Scientist: The target is a phage tail assembly protein from Gammaproteobacteria, possibly one domain of it. Its site is mostly helical, mixing aromatic and charged side chains.

Target: MTQATQDTSEPTLPKWLKLVDESVTVTLKYPTLISGVLTDSLTMRAPSLKDWRASKIAGNGDYEKQELSLFGSLTGLSEVELLTLKFKDYQRLTAGYFRLVEEDDV

Starting nanobody: AVQLQASGGGFVQPGGSLRLSCAASGFSISPYNMGWFRQAPGKEREFVSYIDASGDITYYEDSVKGRFTISRDNSKNTVYLQMNSLRAEDTATYYCAATLVVLGFRSSEAYDYWGQGTQVTVSS

Folding the sequences together gives this model.
Amino acid sequence: MTQATQDTSEPTLPKWLKLVDESVTVTLKYPTLISGVLTDSLTMRAPSLKDWRASKIAGNGDYEKQELSLFGSLTGLSEVELLTLKFKDYQRLTAGYFRLVEEDDV
Amino acid sequence: AVQLQASGGGFVQPGGSLRLSCAASGFSISPYNMGWFRQAPGKEREFVSYIDASGDITYYEDSVKGRFTISRDNSKNTVYLQMNSLRAEDTATYYCAATLVVLGFRSSEAYDYWGQGTQVTVSS
């Protein structure tokens, strides 16, 4: 595992995001009770083609449902548990997802 | 009333620059991912640019890379599109849009809130 540590404004990872082995770990700004367990970080694995196809079926043409299904599979959380996250922390999770599947080339 | 209002369009010569603004009212853009789309007469609406809620992640359609820059200012509840080195093929009505999701961000169908368009015309 190689970690590049640099003090530039771009395109370094935020301190709450750690990319290791095709997974991202997101530190929650607001530790949250999920099914009775206080949770302060979430780990999301990189999606496979199988994951993506399953989420497309679950979404049935609805991108929000598809995303919740996919993120649930990748984090091990249910959609209900994902909906318990504060908005800021869900946005941290989406930023982690983007780092796994998309590259900013600008 | 929830509203996105795009402005800043106009007529410009090839090679010129314009800066589009998209101001939101009735809601905060802070939690939203934002996109710009454009539609030329007789063509389908196409993706132009995207910026995530944090402002850290941006994407551009290949034809505008290096010429257009998306940015956001949450304190002004506004998203911008700086358009440089404009070409005739950039002529279109430009729309801004907001979504909470990242899947399908290049597709207009993923966006929940849309602005009225602003016309950009590039001709000599």

How should I read the results?

Colleague: Structures and binding effects alike are computed, with no experiment behind them. Each mutant is built on, and compared with, the best design so far. Numbering is sequential rather than by antibody convention.

Scientist: What does L103F do in the binder's CDR3 loop?

Colleague: It is predicted to diminish binding sharply. Leu103 nestles against target Gln66, Glu67, Leu70 and Tyr97, its backbone hydrogen-bonding to Glu67. The mutant has no reliable placement, suggesting that the rigid ring fits poorly.

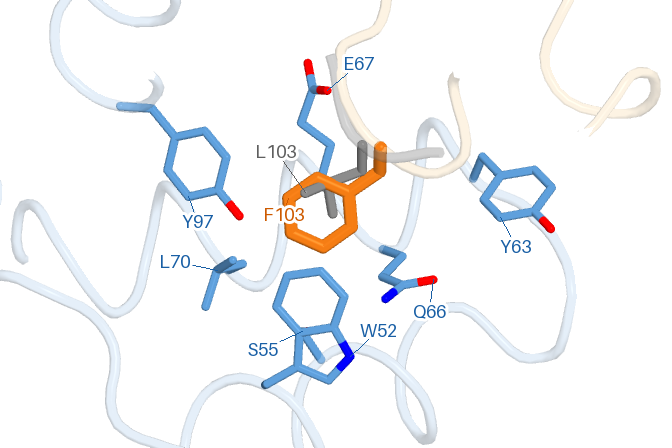
L103F amid target residues including Glu67, Leu70 and Tyr97, with the old side chain gray, the new orange and the target blue. These views use one predicted model apiece and draw its polar contacts as dashes; the text counts only contacts that most of the models share.

Scientist: And A53S with S54V, in CDR2?

Colleague: They are expected to help, and both stay. Position 53 still touches target Gln91, while 54 still lacks a steady partner. The benefit may be indirect: binder Asn33 and the Leu100 backbone gain hydrogen bonds to Gln91, and Asp56 forms a salt bridge with target Arg99.

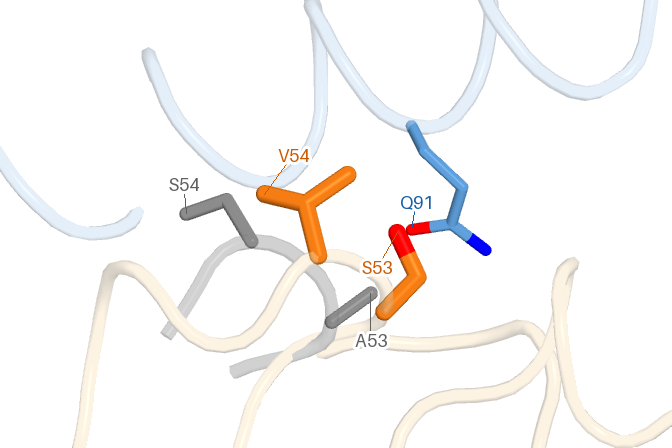
A53S and S54V with target Gln91.

Scientist: What about S53L with V101K in CDR3?

Colleague: This mutant is expected to be a much weaker binder. Ser53 meets target Gln91, and Val101 meets Glu64 and Glu67. Lysine might seem suited to those acids, yet no dependable pose emerges, and either swap could be responsible.

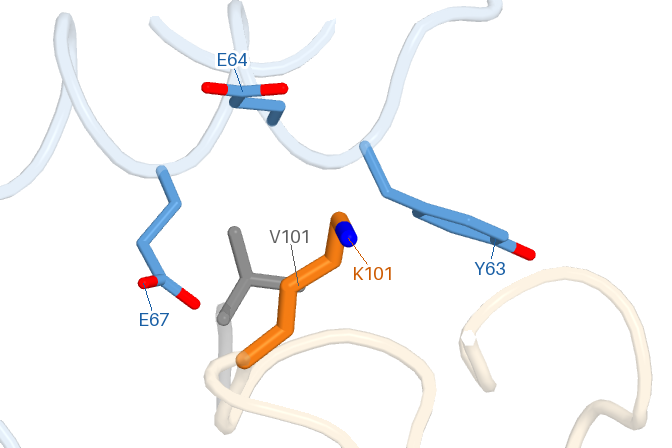
V101K with target Tyr63, Glu64 and Glu67.

Scientist: How do L103Y and E109L fare in CDR3?

Colleague: They are computed to be strongly unfavorable. Leu103's contacts now include target Trp52, and Glu109 rests on target Tyr63. The mutant's placement is uncertain, as with phenylalanine, again suggesting that rings fit poorly at 103.

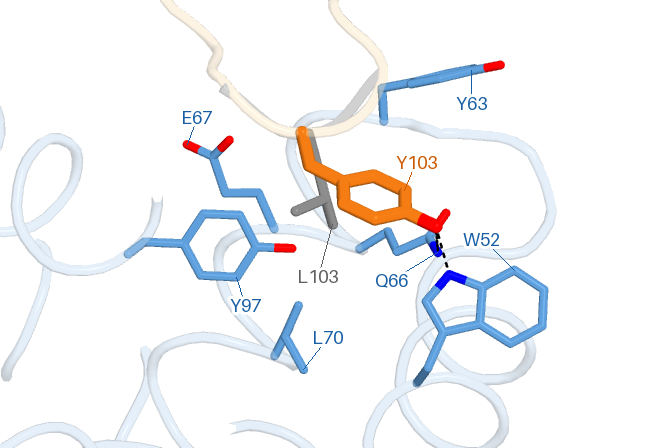
L103Y with target Trp52, Leu70 and Tyr97.

Scientist: And V102H with R106S, in the same loop?

Colleague: They are expected to hurt badly. Val102 lies against target Thr94, Tyr97 and Phe98, while Arg106 pairs with target Glu102. No convincing complex results, perhaps because histidine is too large or polar.

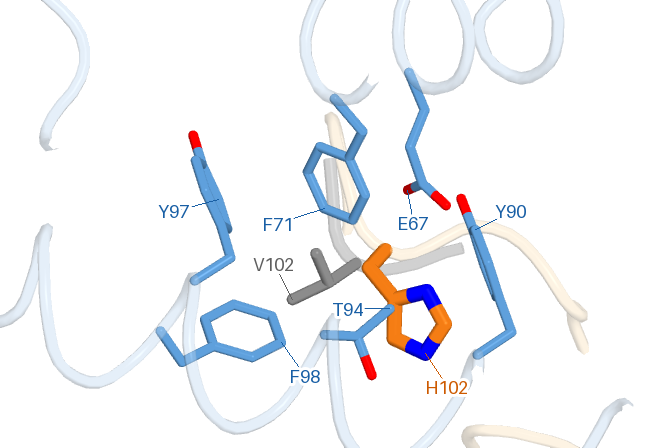
V102H with target Thr94, Tyr97 and Phe98.

Scientist: What about R106K alone?

Colleague: Predicted binding is essentially unchanged, so arginine stays. Lysine loses the salt bridge to target Glu102, suggesting that it is dispensable and casting more suspicion on V102H.

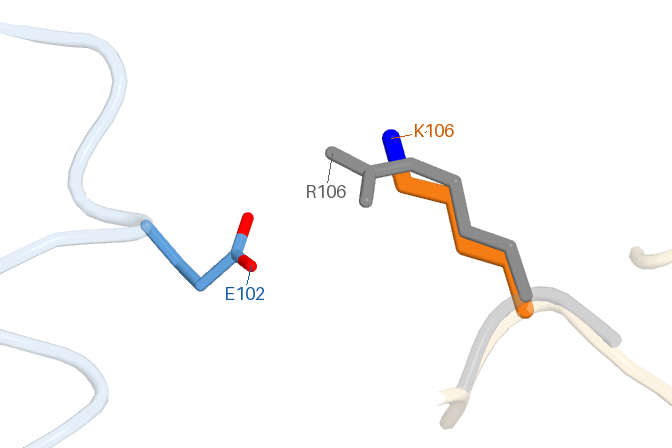
R106K with target Glu102.

Scientist: Suppose P31E in CDR1 accompanies E109L?

Colleague: That mutant is predicted to bind more weakly. The positions keep touching target Phe87 and Tyr63, respectively, but residue 31's backbone bond to Gln91 disappears. Binder Ile57 also leaves target Ala95, and Phe105 leaves Glu102.

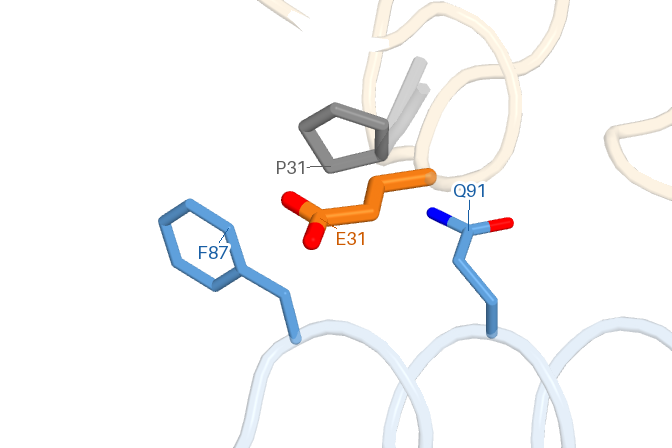
P31E with target Phe87 and Gln91.

Scientist: What do L100Y and S107M do in CDR3?

Colleague: They are predicted to diminish binding. Tyr100 trades leucine's backbone bond to target Gln91 for a hydrogen bond to Glu64 and packing against Phe87 and Tyr90. Met107 retains target Tyr63. The binder shifts, bringing its Asp112 near Glu64, where like charges may repel.

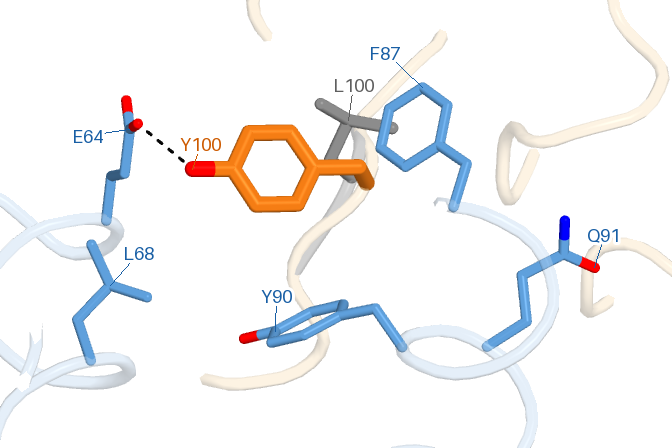
L100Y with target Glu64, Phe87 and Tyr90.

Scientist: And A110M, further along CDR3?

Colleague: It is expected to hurt severely. Ala110 sits against target Tyr63, and with methionine the binder finds no trustworthy position. Space there is probably tight.

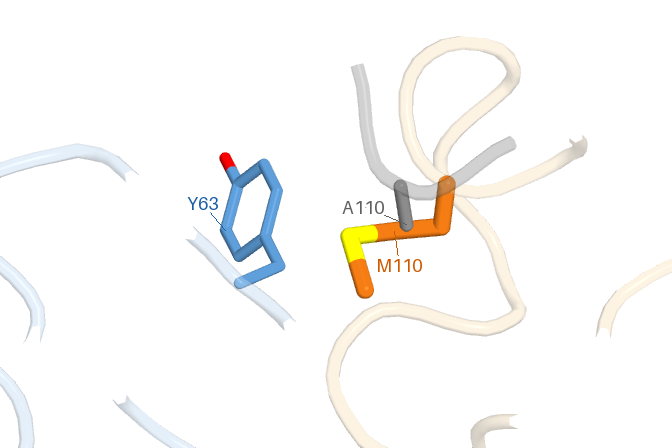
A110M with target Tyr63.

Scientist: How about Y59L in CDR2?

Colleague: The swap is computed to be unfavorable. Leucine keeps tyrosine's contact with target Phe98 and adds Glu102, but the binder moves. Its Pro31 and Asn33 lose hydrogen bonds to target Gln91, which a new one from Ser53 apparently cannot offset.

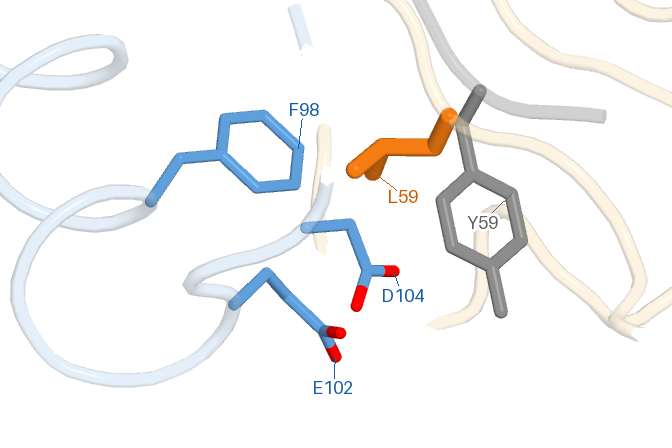
Y59L with target Phe98 and Glu102.

Scientist: What happens with S53T and S107L?

Colleague: The mutant is predicted to bind far more weakly. Thr53 adds a hydrogen bond to target Gln91, but Leu107 only grazes Tyr63, where serine sits closely. The displaced binder loses its Pro31 and Asn33 bonds to Gln91 and its salt bridge to target Arg99.

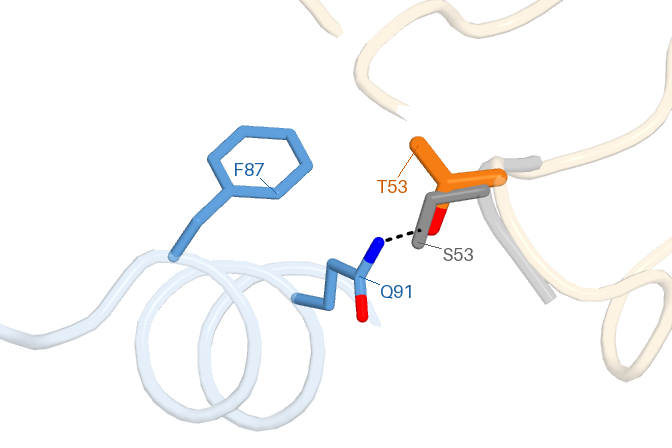
S53T with target Phe87 and Gln91.

Scientist: And L100Y paired with V102L?

Colleague: This is expected to be a weaker binder. Tyr100 again bonds to target Glu64, this time keeping Gln91, while Leu102 loses valine's contact with target Phe98. Both L100Y mutants lose binder Asn33's bond to Gln91, though neither isolates the tyrosine.

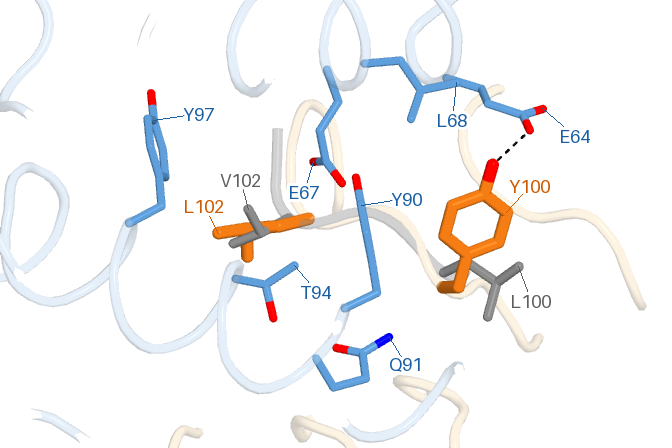
L100Y and V102L with target Glu64, Gln91 and Tyr97.

Scientist: What about I57S in CDR2 with E109R?

Colleague: Together they are predicted to diminish binding greatly. Ile57 covers target Ala95 and Phe98, and Glu109 meets Tyr63. The mutant has no credible pose; lost hydrophobic packing or the charge reversal could explain that.

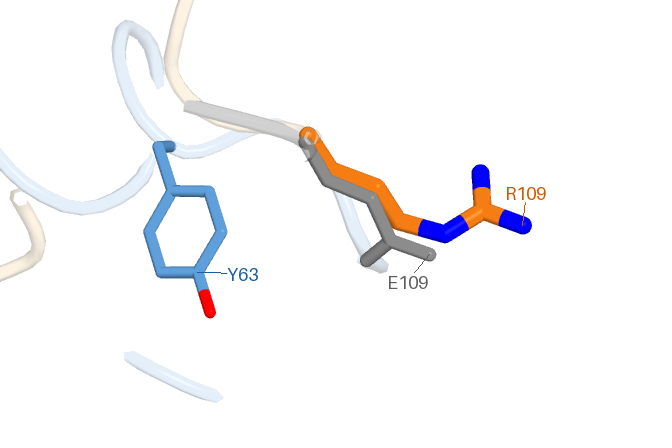
E109R, laid onto the earlier design's pose, with target Tyr63.

Scientist: And V102I with F105K, in CDR3?

Colleague: They are computed to be highly unfavorable. Ile102 keeps valine's contacts and adds target Phe71. Lys105 forms a salt bridge with target Glu102 but gives up phenylalanine's packing against Phe98, and the pose changes. That aromatic contact may matter more than the charge pair.

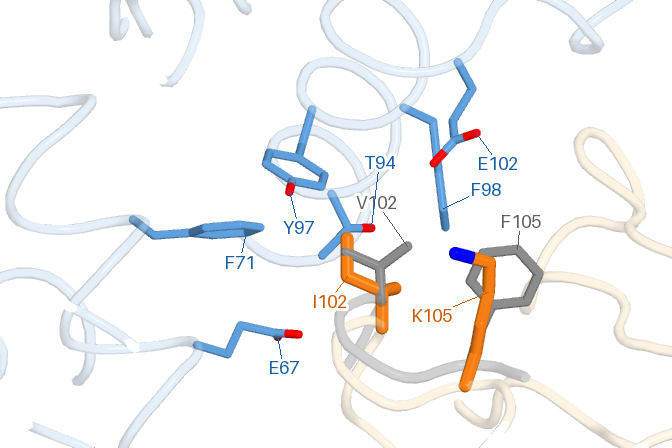
V102I and F105K with target Phe71, Phe98 and Glu102.

Scientist: What does D56R do in CDR2?

Colleague: It is expected to hurt. Asp56's salt bridge to target Arg99 gives way to a contact with target Pro14, perhaps because the arginines repel. The binder shifts and rearranges its bonds to target Gln91.

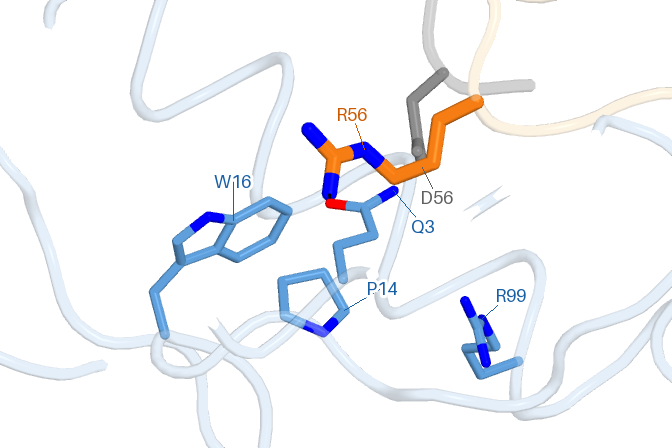
D56R with target Pro14, Trp16 and Arg99.

Scientist: How about N33K in CDR1 with S107D?

Colleague: They are predicted to boost binding, and both carry forward. Position 33 switches from target Gln91 to Thr94, packing and hydrogen-bonding there. Asp107 keeps serine's contact with target Tyr63 and adds a hydrogen bond. These gains seem to outweigh losses that include binder Asp56's salt bridge and Leu100's backbone bond, though neither swap can take sole credit.

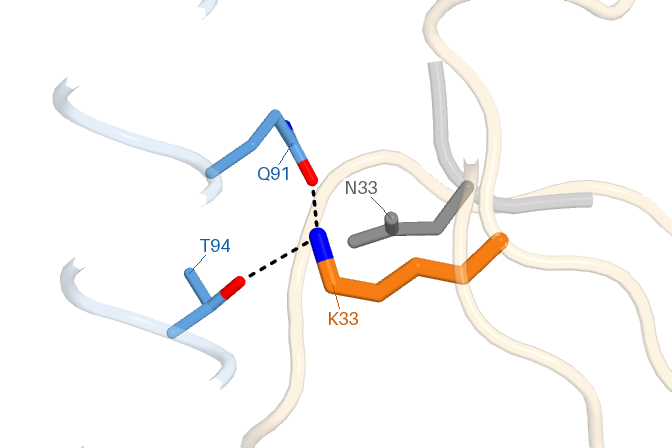
N33K with target Gln91 and Thr94.

Scientist: And D56S with L103N?

Colleague: This mutant is predicted to bind more weakly. Position 56 only brushes target Arg99 either way. Asn103 hydrogen-bonds to target Tyr97 but loses leucine's packing against Tyr63, Gln66, Leu70 and Tyr97, the likelier cause.

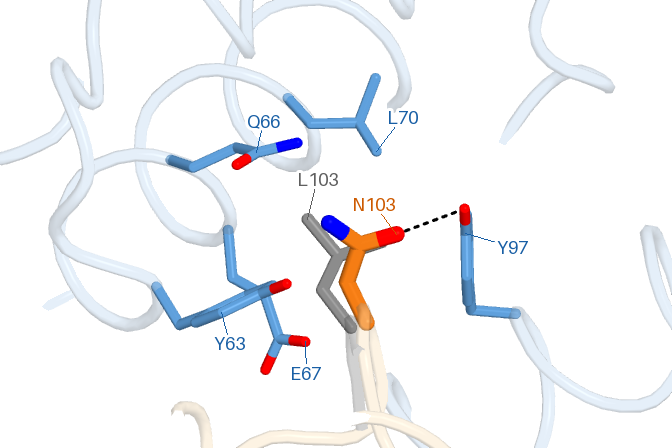
L103N with target Glu67, Leu70 and Tyr97.

Scientist: What about D56G alone?

Colleague: It is computed to be favorable and is kept. Position 56 still hardly reaches target Arg99, but binder Gly55 now bonds to that arginine through its backbone, and Val54 settles against target Trp16 and Gln91. Glycine's flexibility may let the loop fit closer.

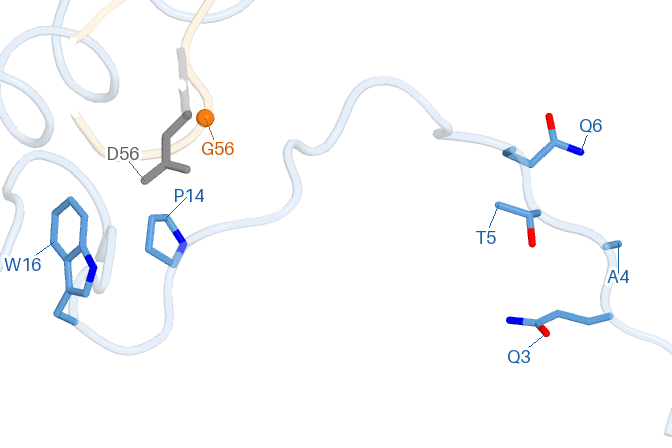
D56G with target residues including Pro14 and Trp16.

Scientist: And Y50V in CDR2 with L103Q?

Colleague: They are expected to hurt greatly. Val50 scarcely reaches target Phe98, which tyrosine rests against. Gln103 hydrogen-bonds to target Tyr97 but loses Trp52, Gln66 and Leu70. Both swaps give up packing, so both may contribute.

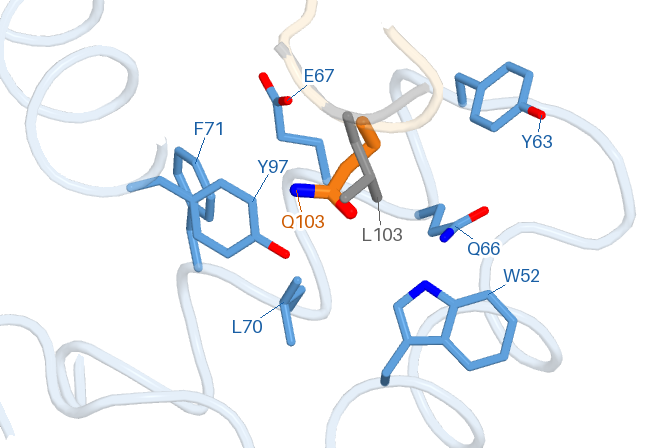
L103Q with target Trp52, Leu70 and Tyr97.

Scientist: Which design is best overall?

Colleague: The one carrying N33K, A53S, S54V, D56G and S107D. It is predicted to bind far more tightly than the start, with a confidently modeled interface.

Its sequence: AVQLQASGGGFVQPGGSLRLSCAASGFSISPYKMGWFRQAPGKEREFVSYIDSVGGITYYEDSVKGRFTISRDNSKNTVYLQMNSLRAEDTATYYCAATLVVLGFRDSEAYDYWGQGTQVTVSS

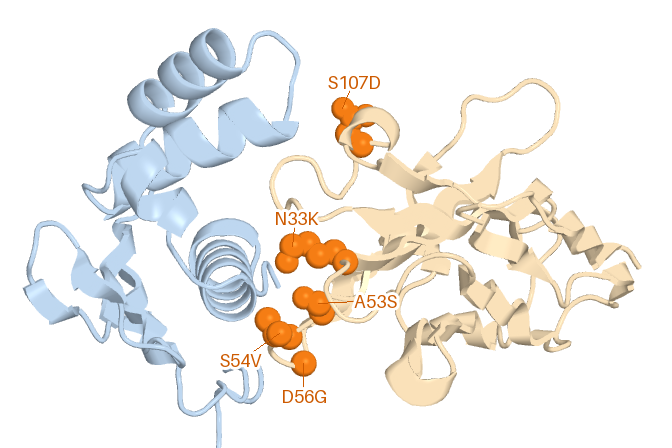
The final complex, with the target pale blue, the binder pale orange and changed side chains as orange spheres.

Scientist: So what does this target want from a binder?

Colleague: The predictions favor a closely fitted, hydrophobic CDR3. Val102 and Leu103 both meet target Tyr97 and bond to Glu67 through their backbones, with leucine also reaching Trp52 and Leu70. Binder Tyr50, Ile57, Tyr59 and Phe105 gather aromatic and aliphatic surface around target Phe98.

Around that core, they favor hydrogen bonds from binder Lys33, Ser53 and Asp107 to target Thr94, Gln91 and Tyr63, respectively, along with a flexible glycine at binder position 56 and a small alanine at 110. They disfavor arginine at 56, bulk at 110 and rings at 103. On the less certain evidence of paired swaps, they also argue against polar side chains at 103 and against trading Phe105's packing for a salt bridge.